# Fitting a minibinder to an AraC family ligand binding domain

How does a small helical protein grip a surface that offers few polar side chains? That was the problem posed by this site on an AraC family ligand binding domain-containing protein from Pseudomonadota, where strands and helices presented mostly leucine, valine and alanine around a tryptophan. Every structure and binding effect here was predicted by a model, and none was measured.

The target sequence: MRNVRIDDIDHVTRAVIAIGTDYPPGHLLPMHSHRRAQLLCGATGVMHVFTQQGNWVVPPQHAVWLPPQMPHAVRMVGVTTRSLYLEPGALPAERPQVCQVVSVTPLMRQLLMAAADMPLE

The starting binder, our first lead: FSILDLLPYVVLILGEDTLRRIFSEVPKEDLEEAEKVLEEAKKTSPEKEELENTIKLIKEVMQ

Backbone model:
Amino acid sequence: MRNVRIDDIDHVTRAVIAIGTDYPPGHLLPMHSHRRAQLLCGATGVMHVFTQQGNWVVPPQHAVWLPPQMPHAVRMVGVTTRSLYLEPGALPAERPQVCQVVSVTPLMRQLLMAAADMPLE
Amino acid sequence: FSILDLLPYVVLILGEDTLRRIFSEVPKEDLEEAEKVLEEAKKTSPEKEELENTIKLIKEVMQ
């Protein structure tokens, strides 16, 4: 049985979509990839993100940028995620082509939390 | 790459009431920075009117 949460956006035409999920401690999202770039933010807890480019520890108030089609797995340490998924065509031309961890400002954190609660359409 | 490069995309997901609530709850320093980012993004955005409305909302909250 596939996790259909990102797959539920097949019919969504928006260039940027926000999705949030609550994960128990120790949950592992297995290695996967998808067309949209992803900003993966943990509102709570710590995430361990595994890619072929490297492994990342993402503490609270930080997010990891995952370029389009970047394979990744995530171990969740009691995390509520808030992710943006962005079509490659909607991204600025100078977007990062590698994974990187960035800090998340209080404003951006609140915006991401609210966006993840919005209807997909 | 800054998280704020995504701000013009995220604000378009949200409605005015939600944006007003959030802008009222965050530090003014964040609002000042957001205003600068949105003004720059507005110059080239196909969503110029919505970004301008968001900027006006920020200014109202900062009064």

Each variant was built on the current lead and compared with it. Changed residues always belong to the binder, and the residues they touch to the target.

## Leucine in place of Phe1, methionine in place of Tyr9, glutamate in place of Ala34

Phe1 lay against the target's Trp65, Pro96, Gln100 and Val102. Tyr9 touched Val16 and Ala90, hydrogen bonding to the latter's backbone, while Ala34 grazed Leu107. With these changes, predicted binding came out far weaker. Glu34 reached Leu107 and Met9 added Leu86, but the hydrogen bond vanished and Leu1 gave up Gln100 and Val102. Either loss may have mattered.

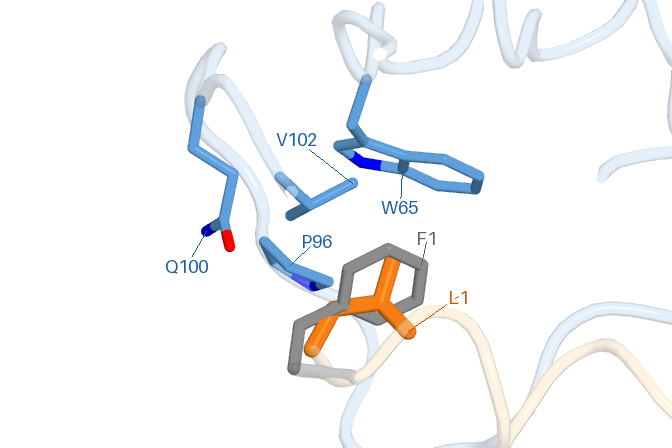
Leucine in place of Phe1 near Trp65, Pro96, Gln100 and Val102, with the old side chain gray, the new orange and the target's residues blue. Dashes in these pictures mark polar contacts in a single prediction; a bond that most other predictions lack is treated as absent in the text.

## Leucine in place of Ile13, methionine in place of Glu25, serine in place of Asp30

Ile13 touched Val16, Ala115 and Met118, Glu25 had no steady partner, and Asp30 met Leu107. The predicted affinity went up, and this variant became the current lead. Met25 settled against Gln110, Leu13 let go of Met118, and Ser30 only brushed Leu107. Removing acidic groups beside a greasy surface may have helped, though no change was tested alone.

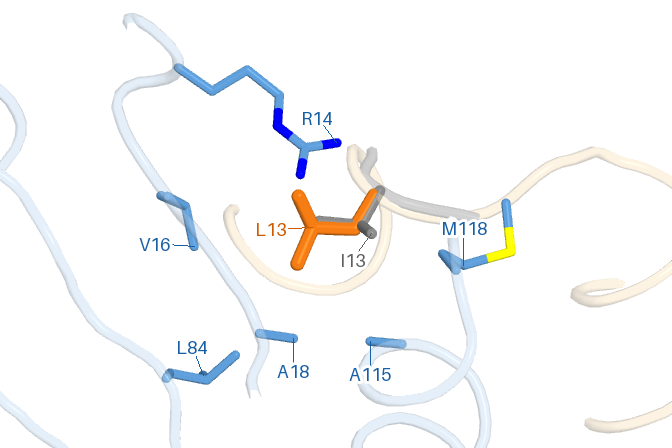
Leucine in place of Ile13, with target Val16, Ala115 and Met118.

## Phenylalanine in place of both Leu4 and Leu14

Leu4 rested on Met108, and Leu14 on Leu111, Ala114, Ala115 and Met118. The pair rendered the binder far less potent in the prediction. Phe14 kept its partners, but Phe4 moved to Thr105, and the binder's Tyr9 and Val10 lost strand contacts. The larger rings perhaps shifted the first helix.

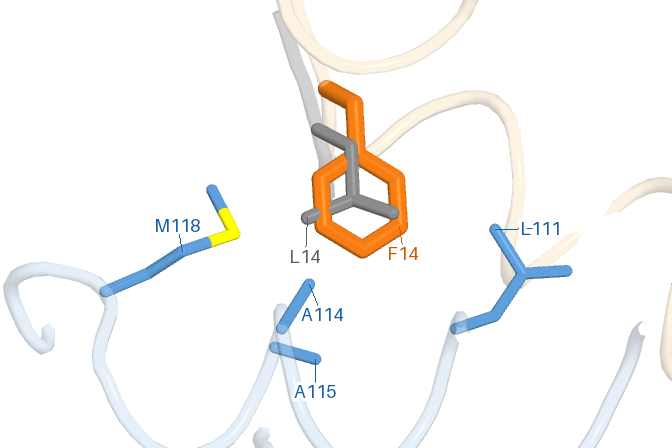
Phenylalanine in place of Leu14, with target Leu111, Ala114, Ala115 and Met118.

## Methionine in place of Phe1, phenylalanine in place of Leu14

Phe1 covered the Trp65 patch, and Leu14 the patch around Ala115. According to the model, these changes left binding about the same, so the lead stayed. Met1 gained a backbone hydrogen bond to Gln100, while Tyr9 again lost Val16 and Leu86. A gain and a loss may have cancelled.

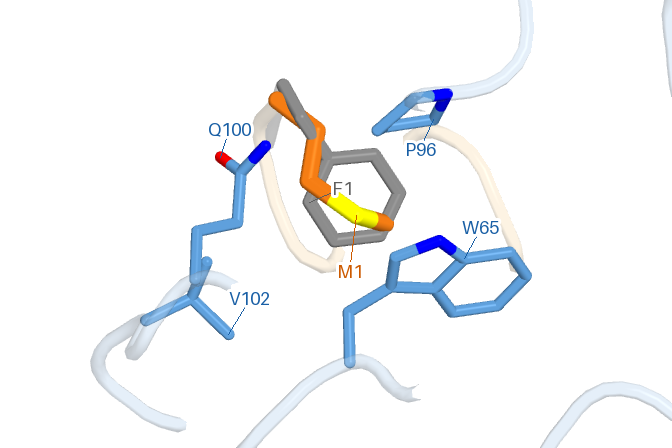
Methionine in place of Phe1, with target Trp65, Pro96, Gln100 and Val102.

## Valine in place of Phe1, alanine in place of Phe23, tryptophan in place of Ala34

Phe1 sat on Trp65 and its neighbours, Phe23 leaned on Leu107, and Ala34 just reached that leucine. The predicted outlook for binding was strongly negative. The model could not place this variant reliably, so its contacts were unknown. Shrinking two aromatic residues plausibly removed useful packing.

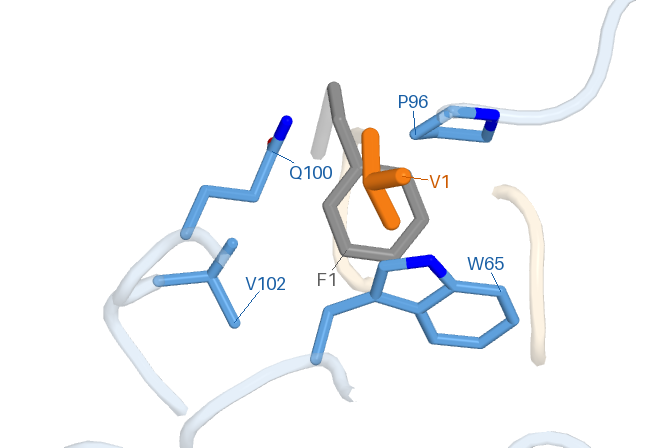
Valine in place of Phe1, with target Trp65, Pro96, Gln100 and Val102.

## Methionine in place of Phe1

Here only the residue covering Trp65, Pro96, Gln100 and Val102 changed. With methionine, computed binding came out stronger, and the change was kept. Met1 lost Val102 but hydrogen bonded through its backbone to Gln100, perhaps because a flexible side chain let the terminus settle. This also implied that Phe14 had offset the benefit earlier.

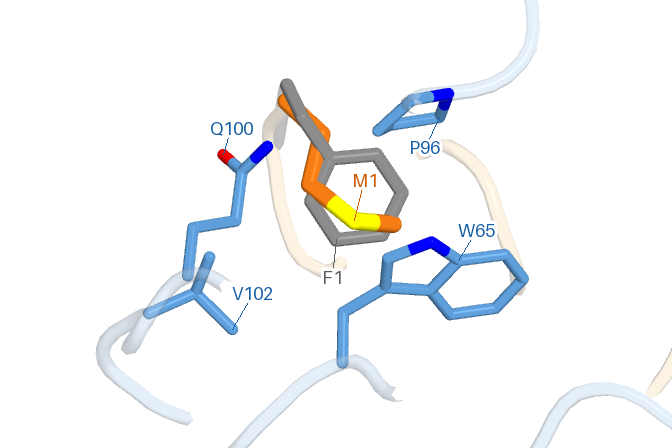
Methionine in place of Phe1, beside target Trp65, Pro96, Gln100 and Val102.

## Isoleucine in place of Leu6, leucine in place of Tyr9, glutamine in place of Leu13

Leu6 touched Leu39, Trp65 and Leu84. Tyr9 spanned Val16, Leu86 and Ala90, and Leu13 bridged Val16 and Ala115. The predicted affinity fell sharply. Ile6 traded Trp65 for Met108, while Leu9 and Gln13 held only Val16. Thinner packing and the lost bond to Ala90 probably shared the blame.

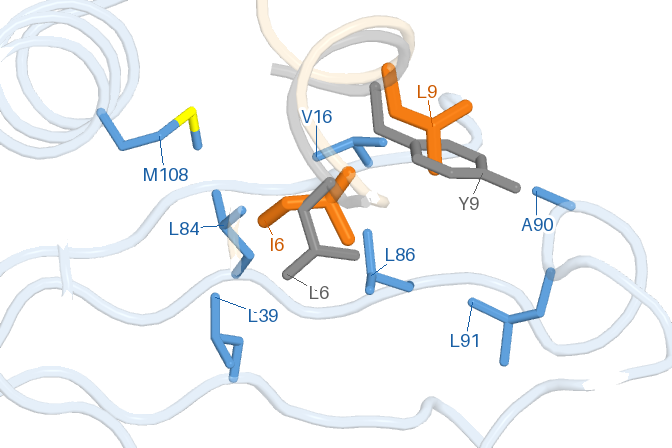
Isoleucine in place of Leu6 and leucine in place of Tyr9, with target Val16, Leu39, Leu84, Leu86 and Ala90.

## Lysine in place of Leu7

Leu7, on the first helix, rested against Met108. Lysine rendered the binder far less potent in the model, and no dependable complex emerged. Burying a charge against methionine would be costly, which could explain why so modest a contact mattered.

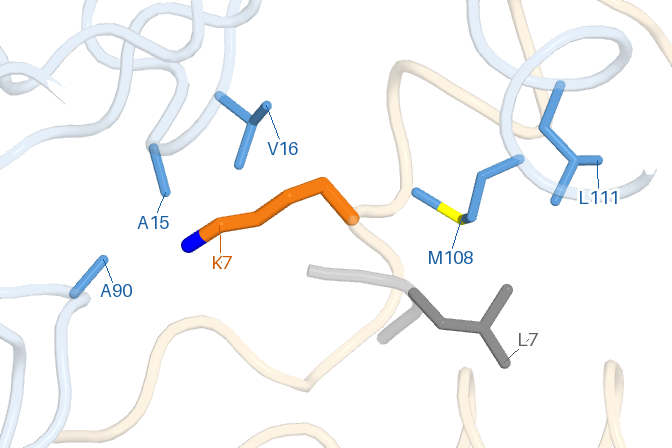
Lysine in place of Leu7, overlaid on the earlier pose, near target Met108 and Leu111.

## Glutamate in place of Leu14

Leu14, just past the first helix, touched Leu111, Ala114, Ala115 and Met118. According to the model, glutamate decreased binding. It hydrogen bonded to the backbone of Ala115 but lost Met118. The bond apparently did not repay the cost of stripping water from a carboxylate.

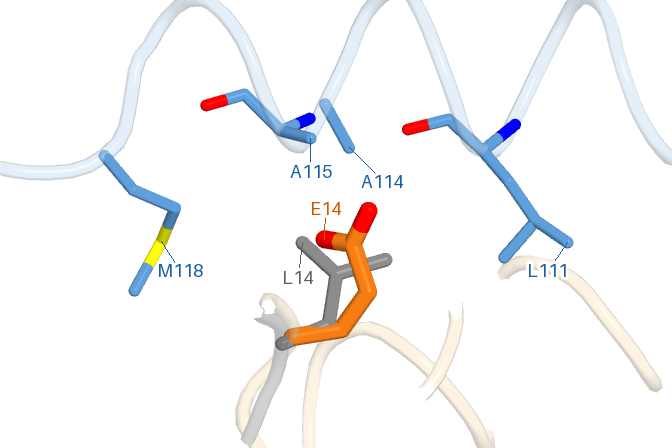
Glutamate in place of Leu14, with target Leu111, Ala114, Ala115 and Met118.

## Lysine in place of Leu4, isoleucine in place of Leu13, glutamine in place of Leu14

These leucines touched Met108, the Val16 and Ala115 pair, and the patch from Leu111 to Met118, respectively. The computed binding outlook was strongly negative. Lys4 found no lasting partner, Ile13 swapped Ala115 for Met118, and Met1 left Gln100. Gln14 bonded to the backbone of Leu111 but packed only against Ala115. Lost nonpolar cover likely outweighed that bond.

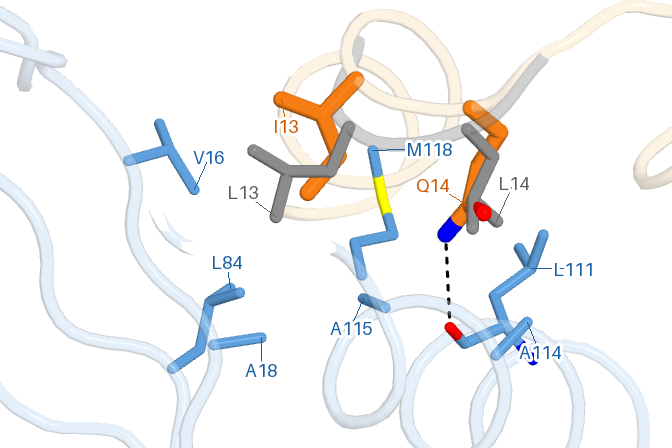
Glutamine in place of Leu14 and isoleucine in place of Leu13, with target Val16, Leu111, Ala115 and Met118.

## Arginine in place of both Leu6 and Tyr9, phenylalanine in place of Ile22

Leu6 and Tyr9 lay across the target's strands, and Ile22 touched Gln110 and Leu111. With these changes, predicted binding came out far weaker, and the binder's placement was uncertain. Charges facing nonpolar strands were the likely trouble, though Phe22 could not be judged separately.

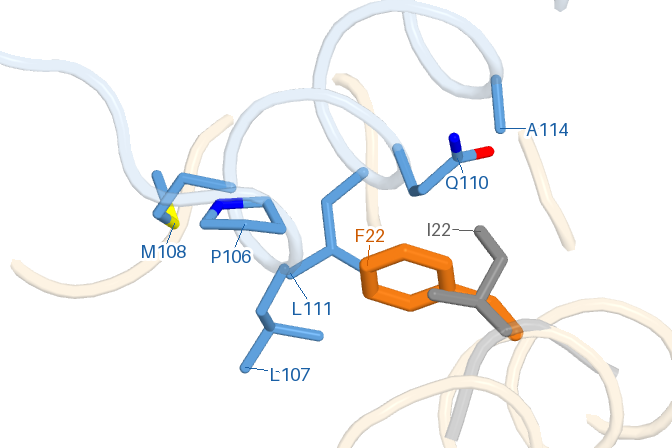
Phenylalanine in place of Ile22, overlaid on the earlier pose, near target Gln110 and Leu111.

## Phenylalanine in place of Met1, glutamine in place of Leu13, glutamate in place of Met25

Met1 lay by Trp65 and bonded to Gln100, Leu13 touched Val16 and Ala115, and Met25 skimmed Gln110. The modelled affinity dropped steeply. Phe1 regained Val102 without the hydrogen bond, Gln13 lost Ala115, and Glu25 had no stable contact. Undoing the Met1 gain probably explained part of the drop.

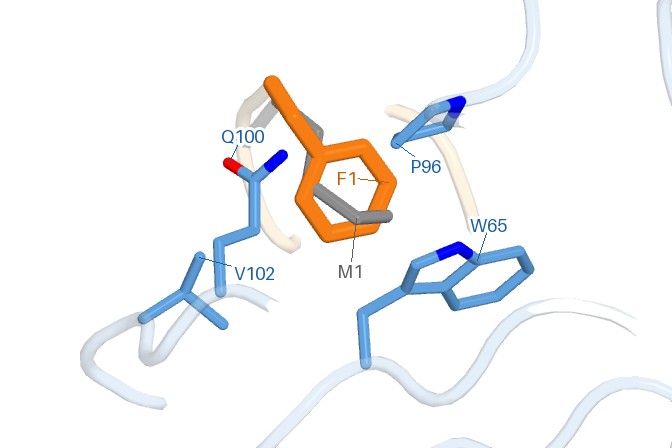
Phenylalanine in place of Met1, with target Trp65, Pro96, Gln100 and Val102.

## Phenylalanine in place of Leu6, proline in place of Gly15

Leu6 sat among Leu39, Trp65 and Leu84, while Gly15, in a loop, touched nothing consistently. The pair rendered the binder more potent in the prediction, giving a new lead. Phe6 extended to Leu86, Pro15 met Met118, and the binder's Val10 gained Leu112. The ring may have filled spare room, and proline may have stiffened the loop.

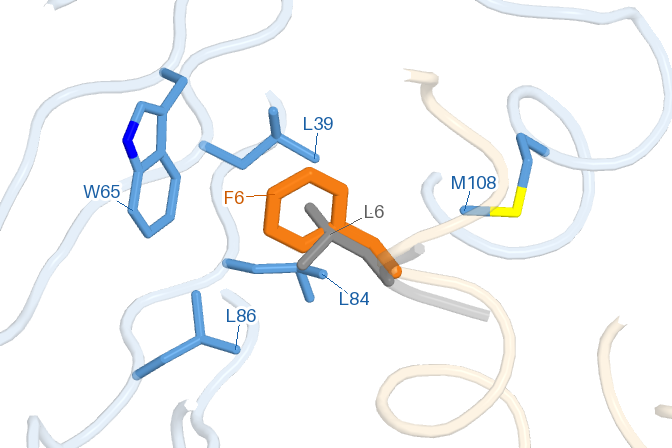
Phenylalanine in place of Leu6, with target Leu39, Trp65, Leu84 and Leu86.

## Glutamine in place of Met1, valine in place of Leu4

Met1 now touched Trp65, Pro96, Gln100 and Val102, and Leu4 touched Met108. According to the model, the changes greatly decreased binding. Gln1 held no steady contact, Val4 turned up at Pro96, and the binder's Ile3 lost Leu39 and Val104. The amino terminus seemed to have slipped from its seat.

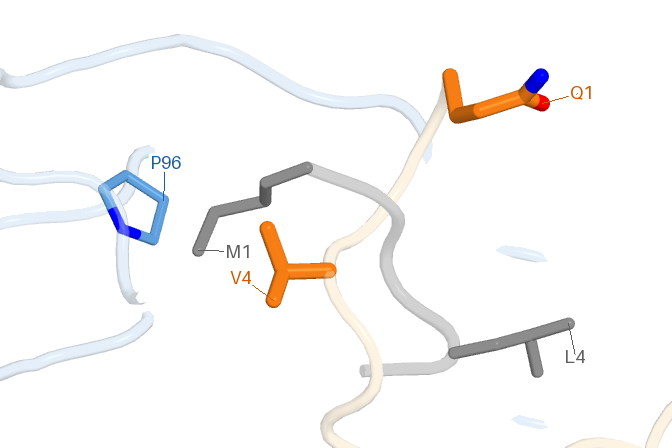
Glutamine in place of Met1 and valine in place of Leu4 near target Pro96, with the old binder overlaid on the new pose.

## Lysine in place of both Tyr9 and Leu14, histidine in place of Met25

Tyr9 held Val16, Leu86 and Ala90, Leu14 covered the Ala115 patch, and Met25 met Gln110. The predicted outlook was strongly negative, with no trustworthy arrangement of the complex. Charges at two nonpolar patches offered a plausible reason, and the part played by His25 was unknown.

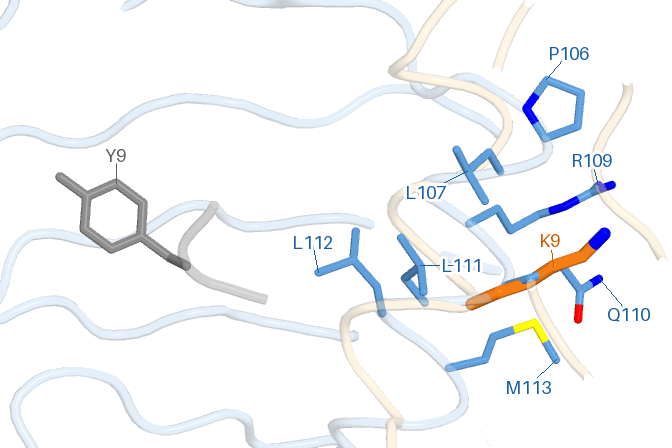
Lysine in place of Tyr9, overlaid on the earlier pose, with target residues Pro106, Leu107 and Arg109 through Met113.

## Leucine in place of Phe6

Phe6 touched Leu39, Trp65, Leu84 and Leu86. With leucine restored, computed binding came out weaker. Leu6 fell short of Leu86, and Val10 lost Leu112. Because Pro15 remained, this isolated a benefit of the ring, most likely from fuller packing.

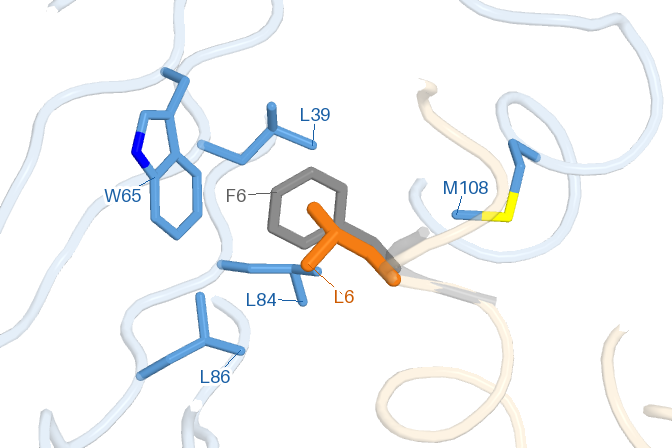
Leucine in place of Phe6, with target Leu39, Trp65, Leu84 and Leu86.

## Methionine in place of Leu4, glutamate in place of Tyr9, isoleucine in place of Val10

Leu4 touched Met108, Tyr9 reached from Val16 to Ala90, and Val10 nestled among Leu84, Met108, Leu111 and Leu112. The predicted affinity went down. Met4 kept Met108 and Ile10 added Ala115, but Glu9 retained only Val16. Losing tyrosine's packing and hydrogen bond was the likeliest cause.

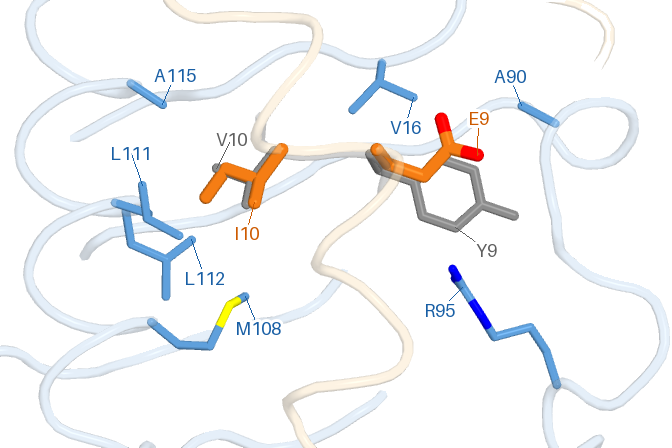
Isoleucine in place of Val10 and glutamate in place of Tyr9, with target Val16, Ala90, Met108, Leu111, Leu112 and Ala115.

## What this target wants

The best design carried Met1, Phe6, Leu13, Pro15, Met25 and Ser30. It was predicted to bind far better than the start, with a confidently modelled interface.

Its sequence: MSILDFLPYVVLLLPEDTLRRIFSMVPKESLEEAEKVLEEAKKTSPEKEELENTIKLIKEVMQ

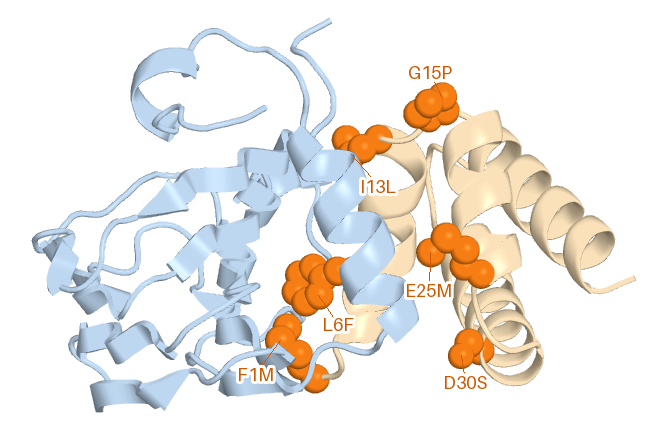
The final complex, with the target pale blue, the binder pale orange and changed side chains as orange spheres.

The predictions favored a continuous nonpolar face along the binder's first helix and flanking loops. Methionine suited position 1, packing by the target's Trp65 and bonding through its backbone to Gln100. Phenylalanine suited position 6, where it reached Leu86. Ile3, Leu4, Leu7 and Val10 surrounded the target's Met108, while Leu13, Leu14 and Pro15 covered the region around Ala115 and Met118. Ile22, Phe23, Met25 and Val26 lay along Leu107, Gln110 and Leu111.

Tyr9, with its hydrogen bond to Ala90, appeared worth keeping: every variant replacing it had weaker predicted binding, though all carried other changes. The predictions argued most directly against lysine at position 7 and glutamate at 14, and more tentatively against polar side chains at 1, 4 and 13 or extra bulk at 14. They favored filling the nonpolar surface closely over trading that packing for a new hydrogen bond.